Nanobody variants against a DUF6973 protein

The target is a DUF6973 domain-containing protein from Profundicola chukchiensis: MLFLLFSRPHLIPFIAFATLETMHISDKKFDDHSLDTKSNAYKHALWNILIAYHIQLFYRTPQEALNRTKRITDMHEECFKNKPEAEAMDLANNEIGRDIYLKAYEEFNRKPKKKILLQHLSAEQDSFIYLED

The starting binder is a nanobody (VHH): QVQLQESGGGLVQAGGSLRLSCAASGTTLSDYNLGWYRQAPGKERELVAGIYGRGVEVYADSVKSRFTISRDNAKNTVYLQMNSLKPEDTAVYYCAAGDYTRVDFRYWGQGTQVTVSS

Modelled complex:
């Protein structure tokens, strides 16, 4: 993460805010009994949505913002992964989040409102990848 | 009922290559997450390589850049290309398949032995 931000320090406040916002929203869904993997899946998808949302102002197209988002979140997974199964889960759910942002952007042909992105995320929760039986 | 059958294992010298194949019957592999696991004597079974979701590939750190997982949907077969083999790669290798929404695998092959001699 820090390596990628060295060359683009203007993104740091926006990524930090997206990260804090992700944790805040995800904490409202804390305590699902089936649980840590579902919360983690949601958190990863949402994190990619919010990074792309907040950094979009620096990019002309959603693809540019999402490419940058992918580099940031891929680097995070590389630095903090434990096992390949966990990496697979996190990377796949990161991609789901980015696809939600792209689909919404293309549907409205503009930067989507955050409320719309959260609605789409809720509708896609059955597509998340989990470790649990 | 889904059946997975591995092939291509054997004895190889260090630095050599093998390609493992896993043929599926009773299902279409394109609908599943796919993986290769290995288990060496006295060790836990570990994921070596996997293809998840929309084509996300993952690899154990110990095999990165040396192993490649791939899929041929027309032949309903998944492959593991293993290059630059090391004695530490000696294990029974298992093909596995599971639901797209699960990282864990439901269906397993019988395993094929790979032995790498120095």
């Amino acid at each position: 993460m820090l390596f990628l931000l060295f060359s683009r320090p203007h993104l740091i406040p926006f990524i930090a805010f997206a990260t804090l916002e992700t944790m805040h929203i995800s904490d409202k869904k804390f305590d699902d009994h089936s649980l840590d993997t579902k919360s983690n899946a949601y958190k990863h998808a949402l994190w990619n949505i919010l990074i792309a949302y907040h950094i979009q102002l620096f990019y002309r197209t959603p693809q540019e913002a999402l490419n940058r988002t992918k580099r940031i979140t891929d680097m995070h997974e590389e630095c903090f992964k434990n096992k390949p199964e966990a990496e697979a889960m996190d990377l796949a759910n990161n991609e789901i989040g980015r696809d939600i942002y792209l689909k919404a952007y293309e549907e409205f042909n503009r930067k989507p409102k955050k409320k719309i992105l959260l609605q789409h995320l809720s509708a896609e929760q059955d597509s998340f990848i989990y470790l649990e039986d | 009922q889904v059946q997975l059958q591995e092939s291509g294992g054997g004895l190889v010298q260090a630095g050599g290559s093998l390609r493992l194949s896993c043929a599926a019957s009773g299902t279409t592999l394109s609908d599943y997450n796919l993986g290769w696991y290995r288990q060496a004597p006295g060790k836990e079974r570990e994921l070596v390589a996997g293809i998840y979701g929309r084509g996300v590939e993952v690899y154990a750190d110990s095999v990165k850049s040396r192993f490649t997982i791939s899929r041929d949907n027309a032949k309903n077969t998944v492959y593991l290309q293993m290059n630059s083999l090391k004695p530490e790669d000696t294990a029974v290798y298992y093909c596995a398949a599971g639901d797209y929404t699960r990282v864990d695998f439901r269906y397993w092959g019988q395993g094929t032995q790979v032995t790498v001699s120095s």

The target site includes a helical stretch from Pro84 to Asp99, where hydrophobic and acidic side chains mix, and a mostly loop segment from Asp126 to Asp133, with Lys81 nearby.

All structures and binding outcomes here are computed, not measured. Numbering is sequential along each chain and follows no antibody scheme. Each variant is made from, and compared with, the best design so far, called the template. The first template is the starting nanobody, which has no reliably predicted position on the target.

1. Problem: How does Y52T+Y100W, in the binding loops CDR2 and CDR3, fare? Solution: It ranks worse. Neither design is placed reliably, so contacts cannot explain why.

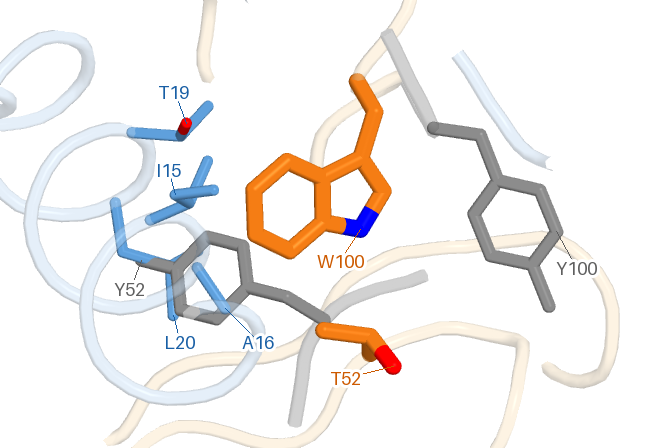
Y52T+Y100W near target Ile15, Ala16, Thr19 and Leu20, with the old binder overlaid on the new pose, old side chains gray, new ones orange and target residues blue. Throughout, dashed lines are the polar contacts of just the one model drawn; some don't hold up in repeat predictions, and the text doesn't count them.

2. Problem: What does V56I, in CDR2, do? Solution: It ranks better and becomes the template. The nanobody now has a defined position, with its Ile56 against target Leu91 and Ala92. In this background, the extra carbon may cover that hydrophobic patch more fully.

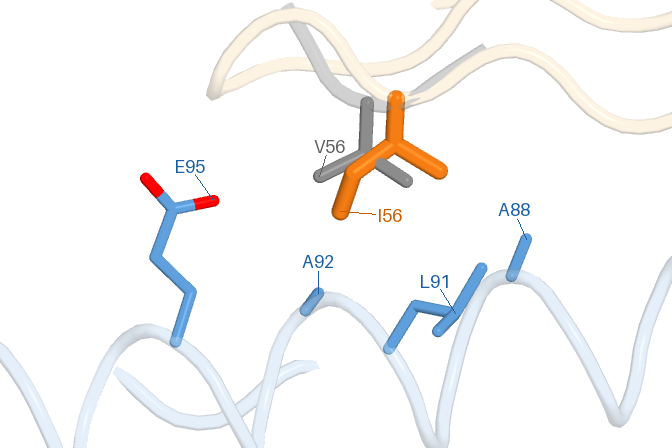
V56I beside target Ala88, Leu91, Ala92 and Glu95.

3. Problem: Does Y100R+D104M, in CDR3, help or hurt? Solution: It is expected to hurt. Binder Tyr100 only grazes target Ile129 and binder Asp104 has no steady partner, yet replacing them leaves the placement uncertain. Such sparse contacts offer no explanation.

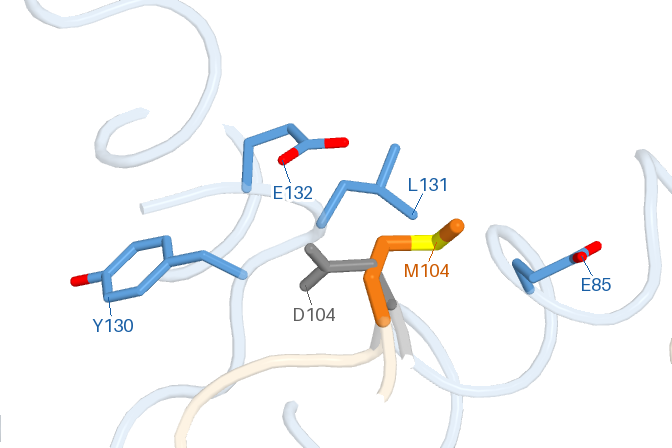
D104M near target Glu85, Tyr130, Leu131 and Glu132.

4. Problem: What if G53R+D104M alters CDR2 and CDR3 together? Solution: The variant ranks far worse. Neither original residue steadily touches the target, and the variant cannot be placed reliably, so the cause is unclear.

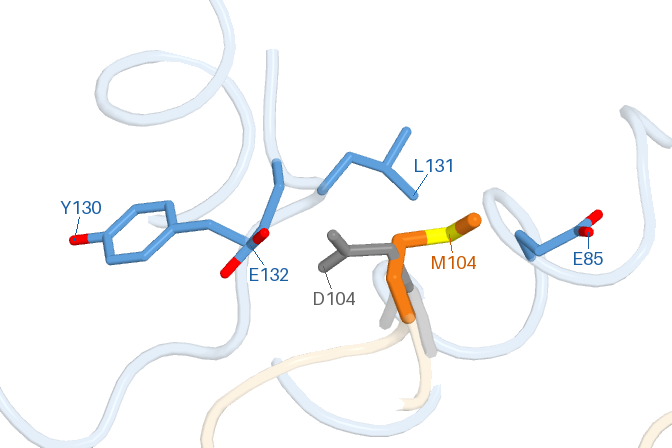
D104M with target Glu85 and Tyr130 to Glu132.

5. Problem: How does the CDR2 pair R54L+V58N compare? Solution: It is expected to be a far weaker binder. In the template, Arg54 lies against target Glu95, and Val58 against target Pro84, Glu87 and Ala88. The variant loses that defined position, perhaps from removing a positive charge beside an acid, making a packing residue polar, or both.

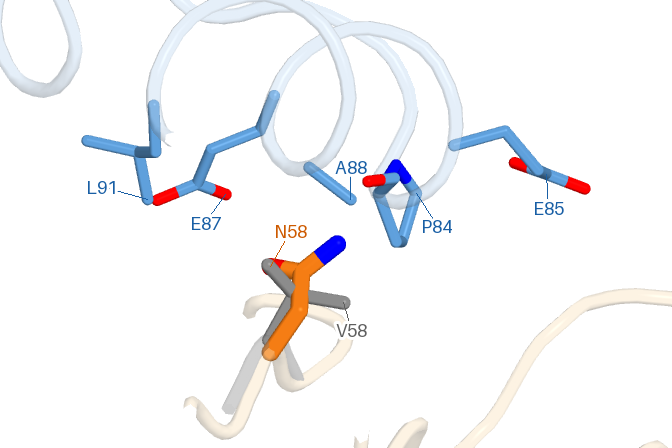
V58N, overlaid on the earlier design's pose, near target Pro84, Glu87 and Ala88.

6. Problem: What follows from Y59L+D104N, in CDR2 and CDR3? Solution: It ranks far worse. Binder Tyr59 merely brushes target Pro84 and Glu87, and binder Asp104 has no lasting contact. That does little to explain why the variant's placement becomes unreliable.

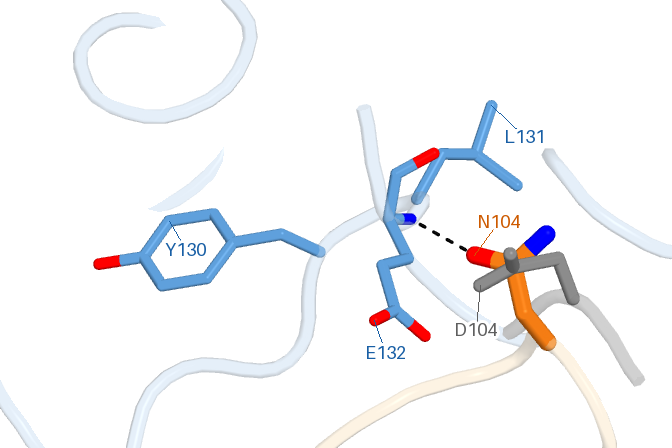
D104N near target Tyr130, Leu131 and Glu132.

7. Problem: What happens when G53R+G55S replaces two CDR2 glycines? Solution: The variant ranks far better and becomes the template. Neither glycine has a steady contact, whereas binder Arg53 rests against target Ala92, Glu95 and Ile96 and forms salt bridges with Glu95 and Asp99. Binder Ser55 finds no steady partner. Elsewhere, target Ile129 meets binder Tyr52, while target Glu95 gains a salt bridge from binder Arg54 and packing from Ile56. Arginine plausibly suits this acidic helix and serine may stiffen the loop, but neither change is tested alone.

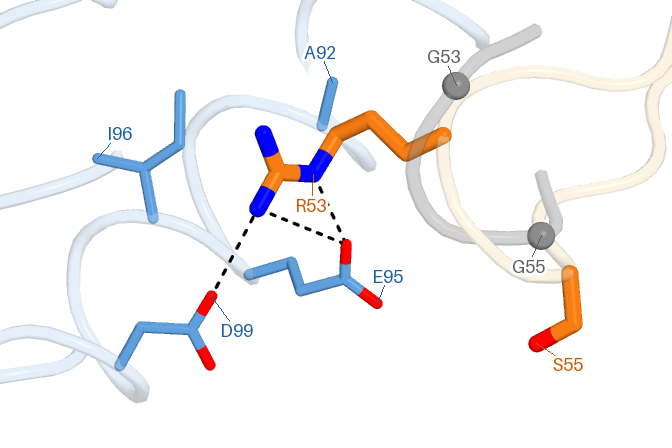
G53R+G55S beside target Ala92, Glu95, Ile96 and Asp99.

8. Problem: What does restoring the CDR2 valine with I56V do? Solution: It is expected to hurt. Valine keeps isoleucine's target neighbors, Leu91, Ala92 and Glu95, and binder Ser55 gains a hydrogen bond to that glutamate. However, binder Arg102 moves its salt bridge from target Glu132 to Asp133, and binder Tyr52 and Val103 lose their packing against target Ile129, which may be the cost.

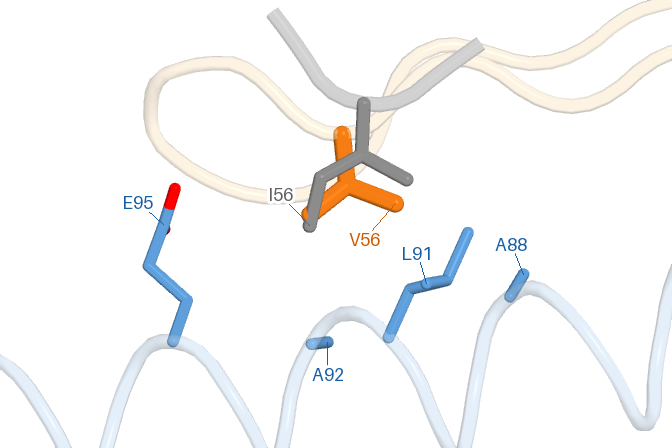
I56V beside target Ala88, Leu91, Ala92 and Glu95.

9. Problem: How does I56E fare at the same position? Solution: It ranks far worse, and the placement becomes uncertain. Glutamate probably suits neither the target's hydrophobic Leu91 and Ala92 nor its like-charged Glu95, all of which isoleucine touches.

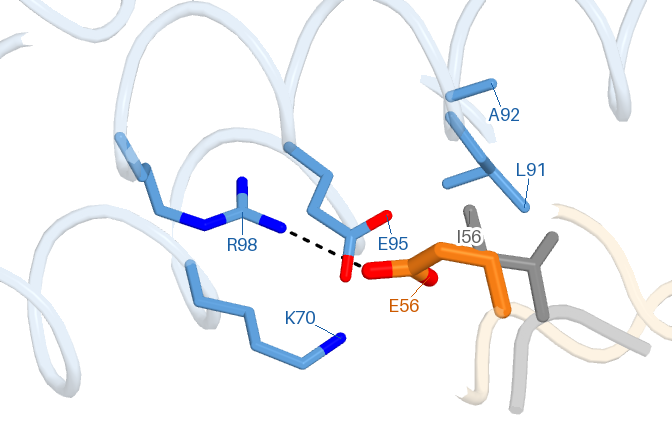
I56E among target Lys70, Leu91, Ala92, Glu95 and Arg98.

10. Problem: What about I56V+T101S, in CDR2 and CDR3? Solution: A weaker binder is expected. Valine retains isoleucine's neighbors. Where binder Thr101 skims target Ser127 to Tyr130, binder Ser101 and Val103 now form backbone hydrogen bonds with Tyr130, and binder Ser55 bonds to target Glu95. These gains apparently do not offset the cost seen with I56V alone.

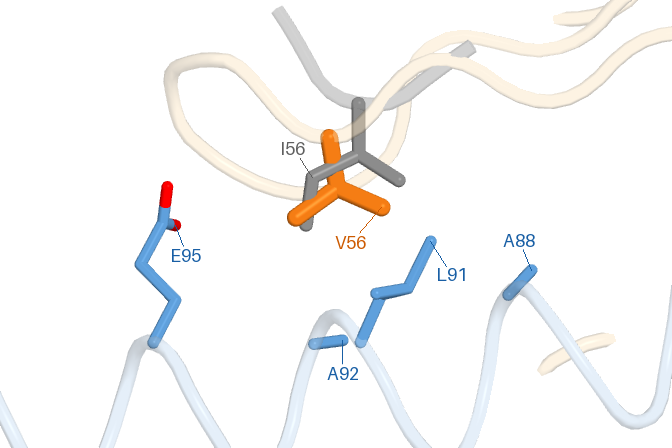
I56V with target Ala88, Leu91, Ala92 and Glu95.

11. Problem: Where does I56V+R102Y, in the same loops, rank? Solution: It ranks far worse. Valine again keeps the helix contacts, and hydrogen bonds to target Glu95 and Tyr130 appear. Binder Tyr102 still lies against target Glu132 but cannot form arginine's salt bridge, a loss that may add to the cost of I56V.

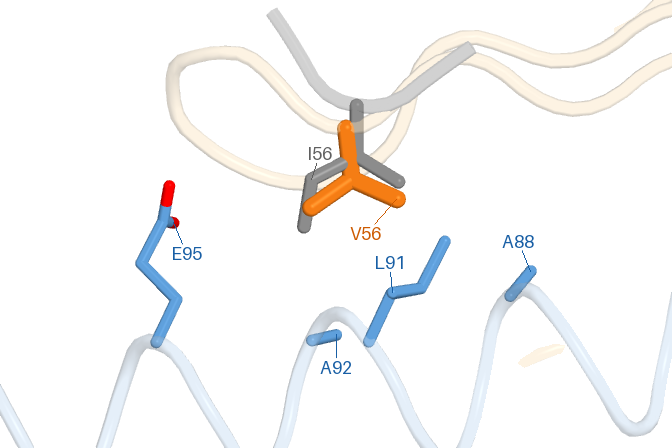
I56V near target Ala88, Leu91, Ala92 and Glu95.

12. Problem: Does N33Y, in CDR1, help or hurt? Solution: It is expected to hurt greatly. Binder Asn33 lightly touches target Ile129, and with tyrosine no dependable placement remains. There may be too little room for a ring.

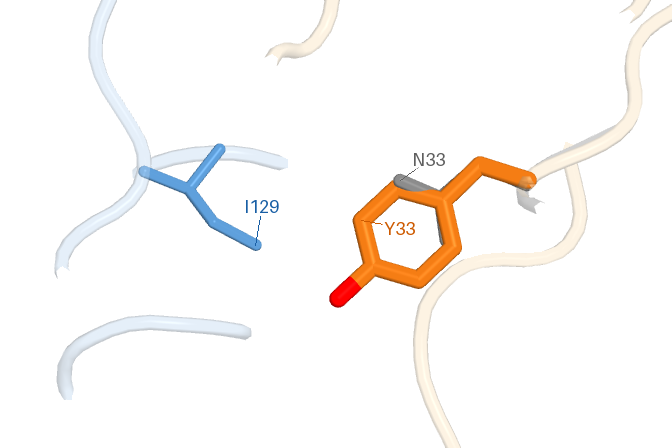
N33Y near target Ile129.

13. Problem: What does Y52K do in CDR2? Solution: It ranks far worse. Binder Tyr52 sits against target Ala88 and Ile129, whereas the lysine variant has no settled position. A flexible, charged chain is probably a poor substitute for a ring between nonpolar residues.

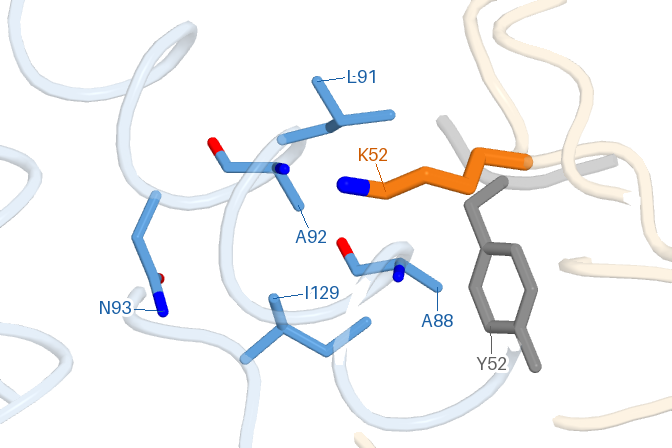
Y52K, overlaid on the earlier design's pose, near target Ala88, Ala92 and Ile129.

14. Problem: How does the CDR3 pair Y100R+T101S compare? Solution: It ranks about the same, and the template stays. Both positions only graze the target around Ile129, before and after. That residue trades packing with binder Tyr52 for packing with binder Arg53.

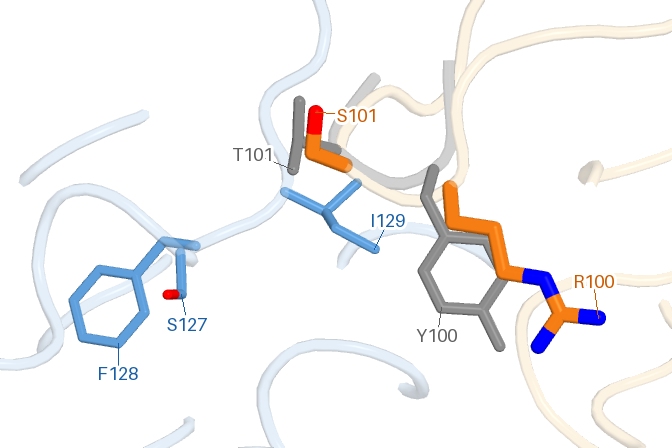
Y100R+T101S near target Ser127, Phe128 and Ile129.

15. Problem: What follows from R53T+Y100N, in CDR2 and CDR3? Solution: The variant is expected to be a far weaker binder. Binder Thr53 gives up arginine's helix packing and salt bridges and just brushes target Ile129, as either residue at binder position 100 does. Target Glu95 also loses its bridge to binder Arg54 and its packing with Ile56. The contacts point toward R53T, although it is not isolated.

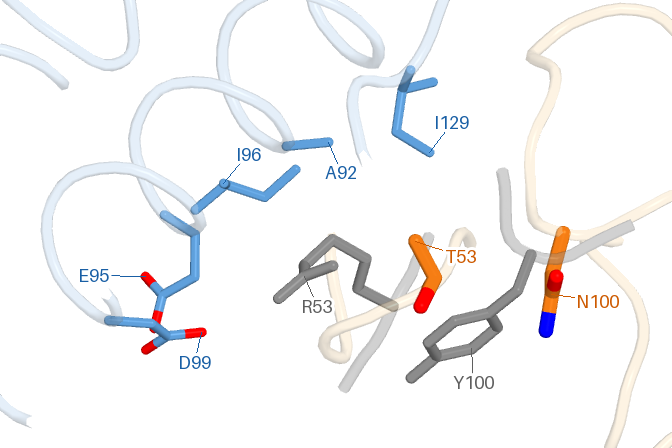
R53T+Y100N with target Ala92, Glu95, Ile96, Asp99 and Ile129.

16. Problem: What does D104M, in CDR3, do alone? Solution: The ranking is essentially unchanged, so the template stays. Aspartate lightly touches target Leu131, and methionine extends equally faint contact to target Glu85 and Glu132.

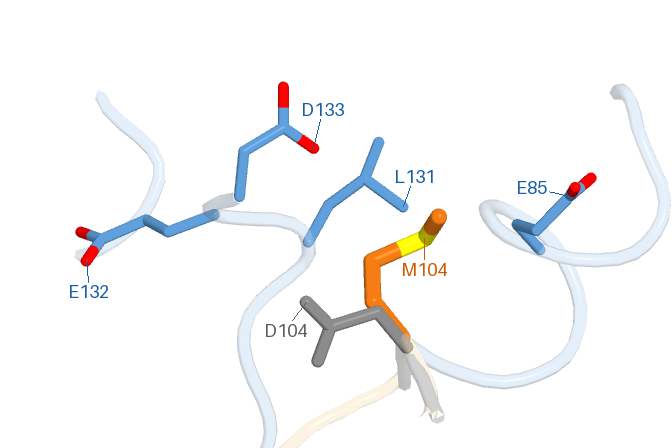
D104M near target Glu85, Leu131, Glu132 and Asp133.

17. Problem: How does I56V+D104M fare? Solution: It ranks better and becomes the template. Binder Val56 keeps isoleucine's neighbors, while binder Met104 settles against target Glu85. Binder Arg53 exchanges its salt bridges for a hydrogen bond to the backbone of target Ser127, and the backbones of binder Arg54 and Ser55 bond to target Glu95. Since one change alone ranks worse and the other is neutral, the gain belongs to the pair, perhaps through a shift in how both loops sit.

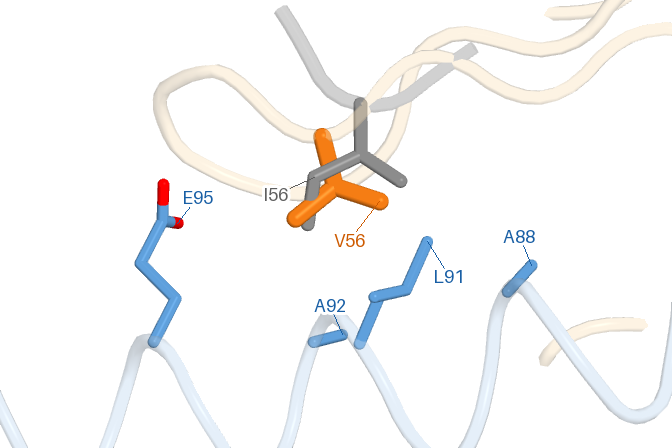
I56V alongside target Ala88, Leu91, Ala92 and Glu95.

The best design overall is variant 17, which carries G53R+G55S+D104M relative to the start, ranks far better than it and has a confidently predicted interface: QVQLQESGGGLVQAGGSLRLSCAASGTTLSDYNLGWYRQAPGKERELVAGIYRRSVEVYADSVKSRFTISRDNAKNTVYLQMNSLKPEDTAVYYCAAGDYTRVMFRYWGQGTQVTVSS

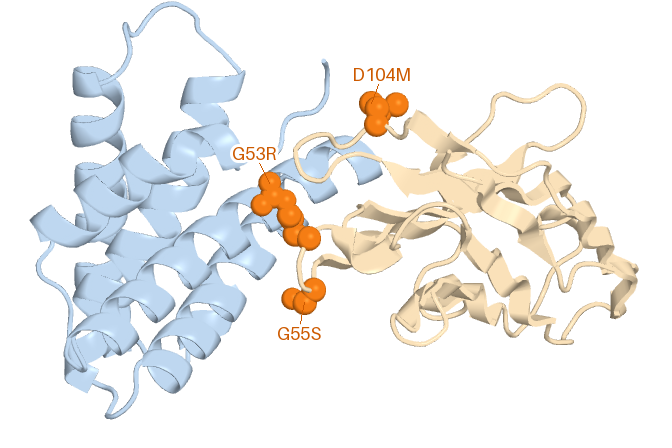
The final complex, with the target pale blue, the binder pale orange and side chains that differ from the start as orange spheres.

Against the target helix, the predictions favor a CDR2 that combines nonpolar packing with positive charge. Aromatic Tyr52 spans target Ala88 and Ile129, a branched hydrophobic residue at 56 covers target Leu91 and Ala92, and Val58 meets target Glu87 and Ala88. Isoleucine is preferred at binder position 56 alongside Asp104, but valine alongside Met104. In the best design, binder Arg54 bridges to target Glu95 and Asp99, binder Ser55 adds hydrogen bonds to Glu95, and binder Arg53 reaches target Ile96 and Ser127.

In CDR3, the predictions favor backbone pairing of Thr101 and Val103 with target Tyr130, a nonpolar side chain at 103 against target Met89, Ile129 and Leu131, arginine at 102 beside target Glu132 and Asp133, and methionine at 104 against target Glu85. From the framework, Leu47 rests on target Pro84 and Glu85, and Asp61 bridges to target Lys81.

The predictions disfavor lysine at binder position 52, glutamate at 56 and tyrosine at 33. They also argue against removing the arginines at 53, 54 or 102, or making 58 polar, although that evidence comes only from paired changes.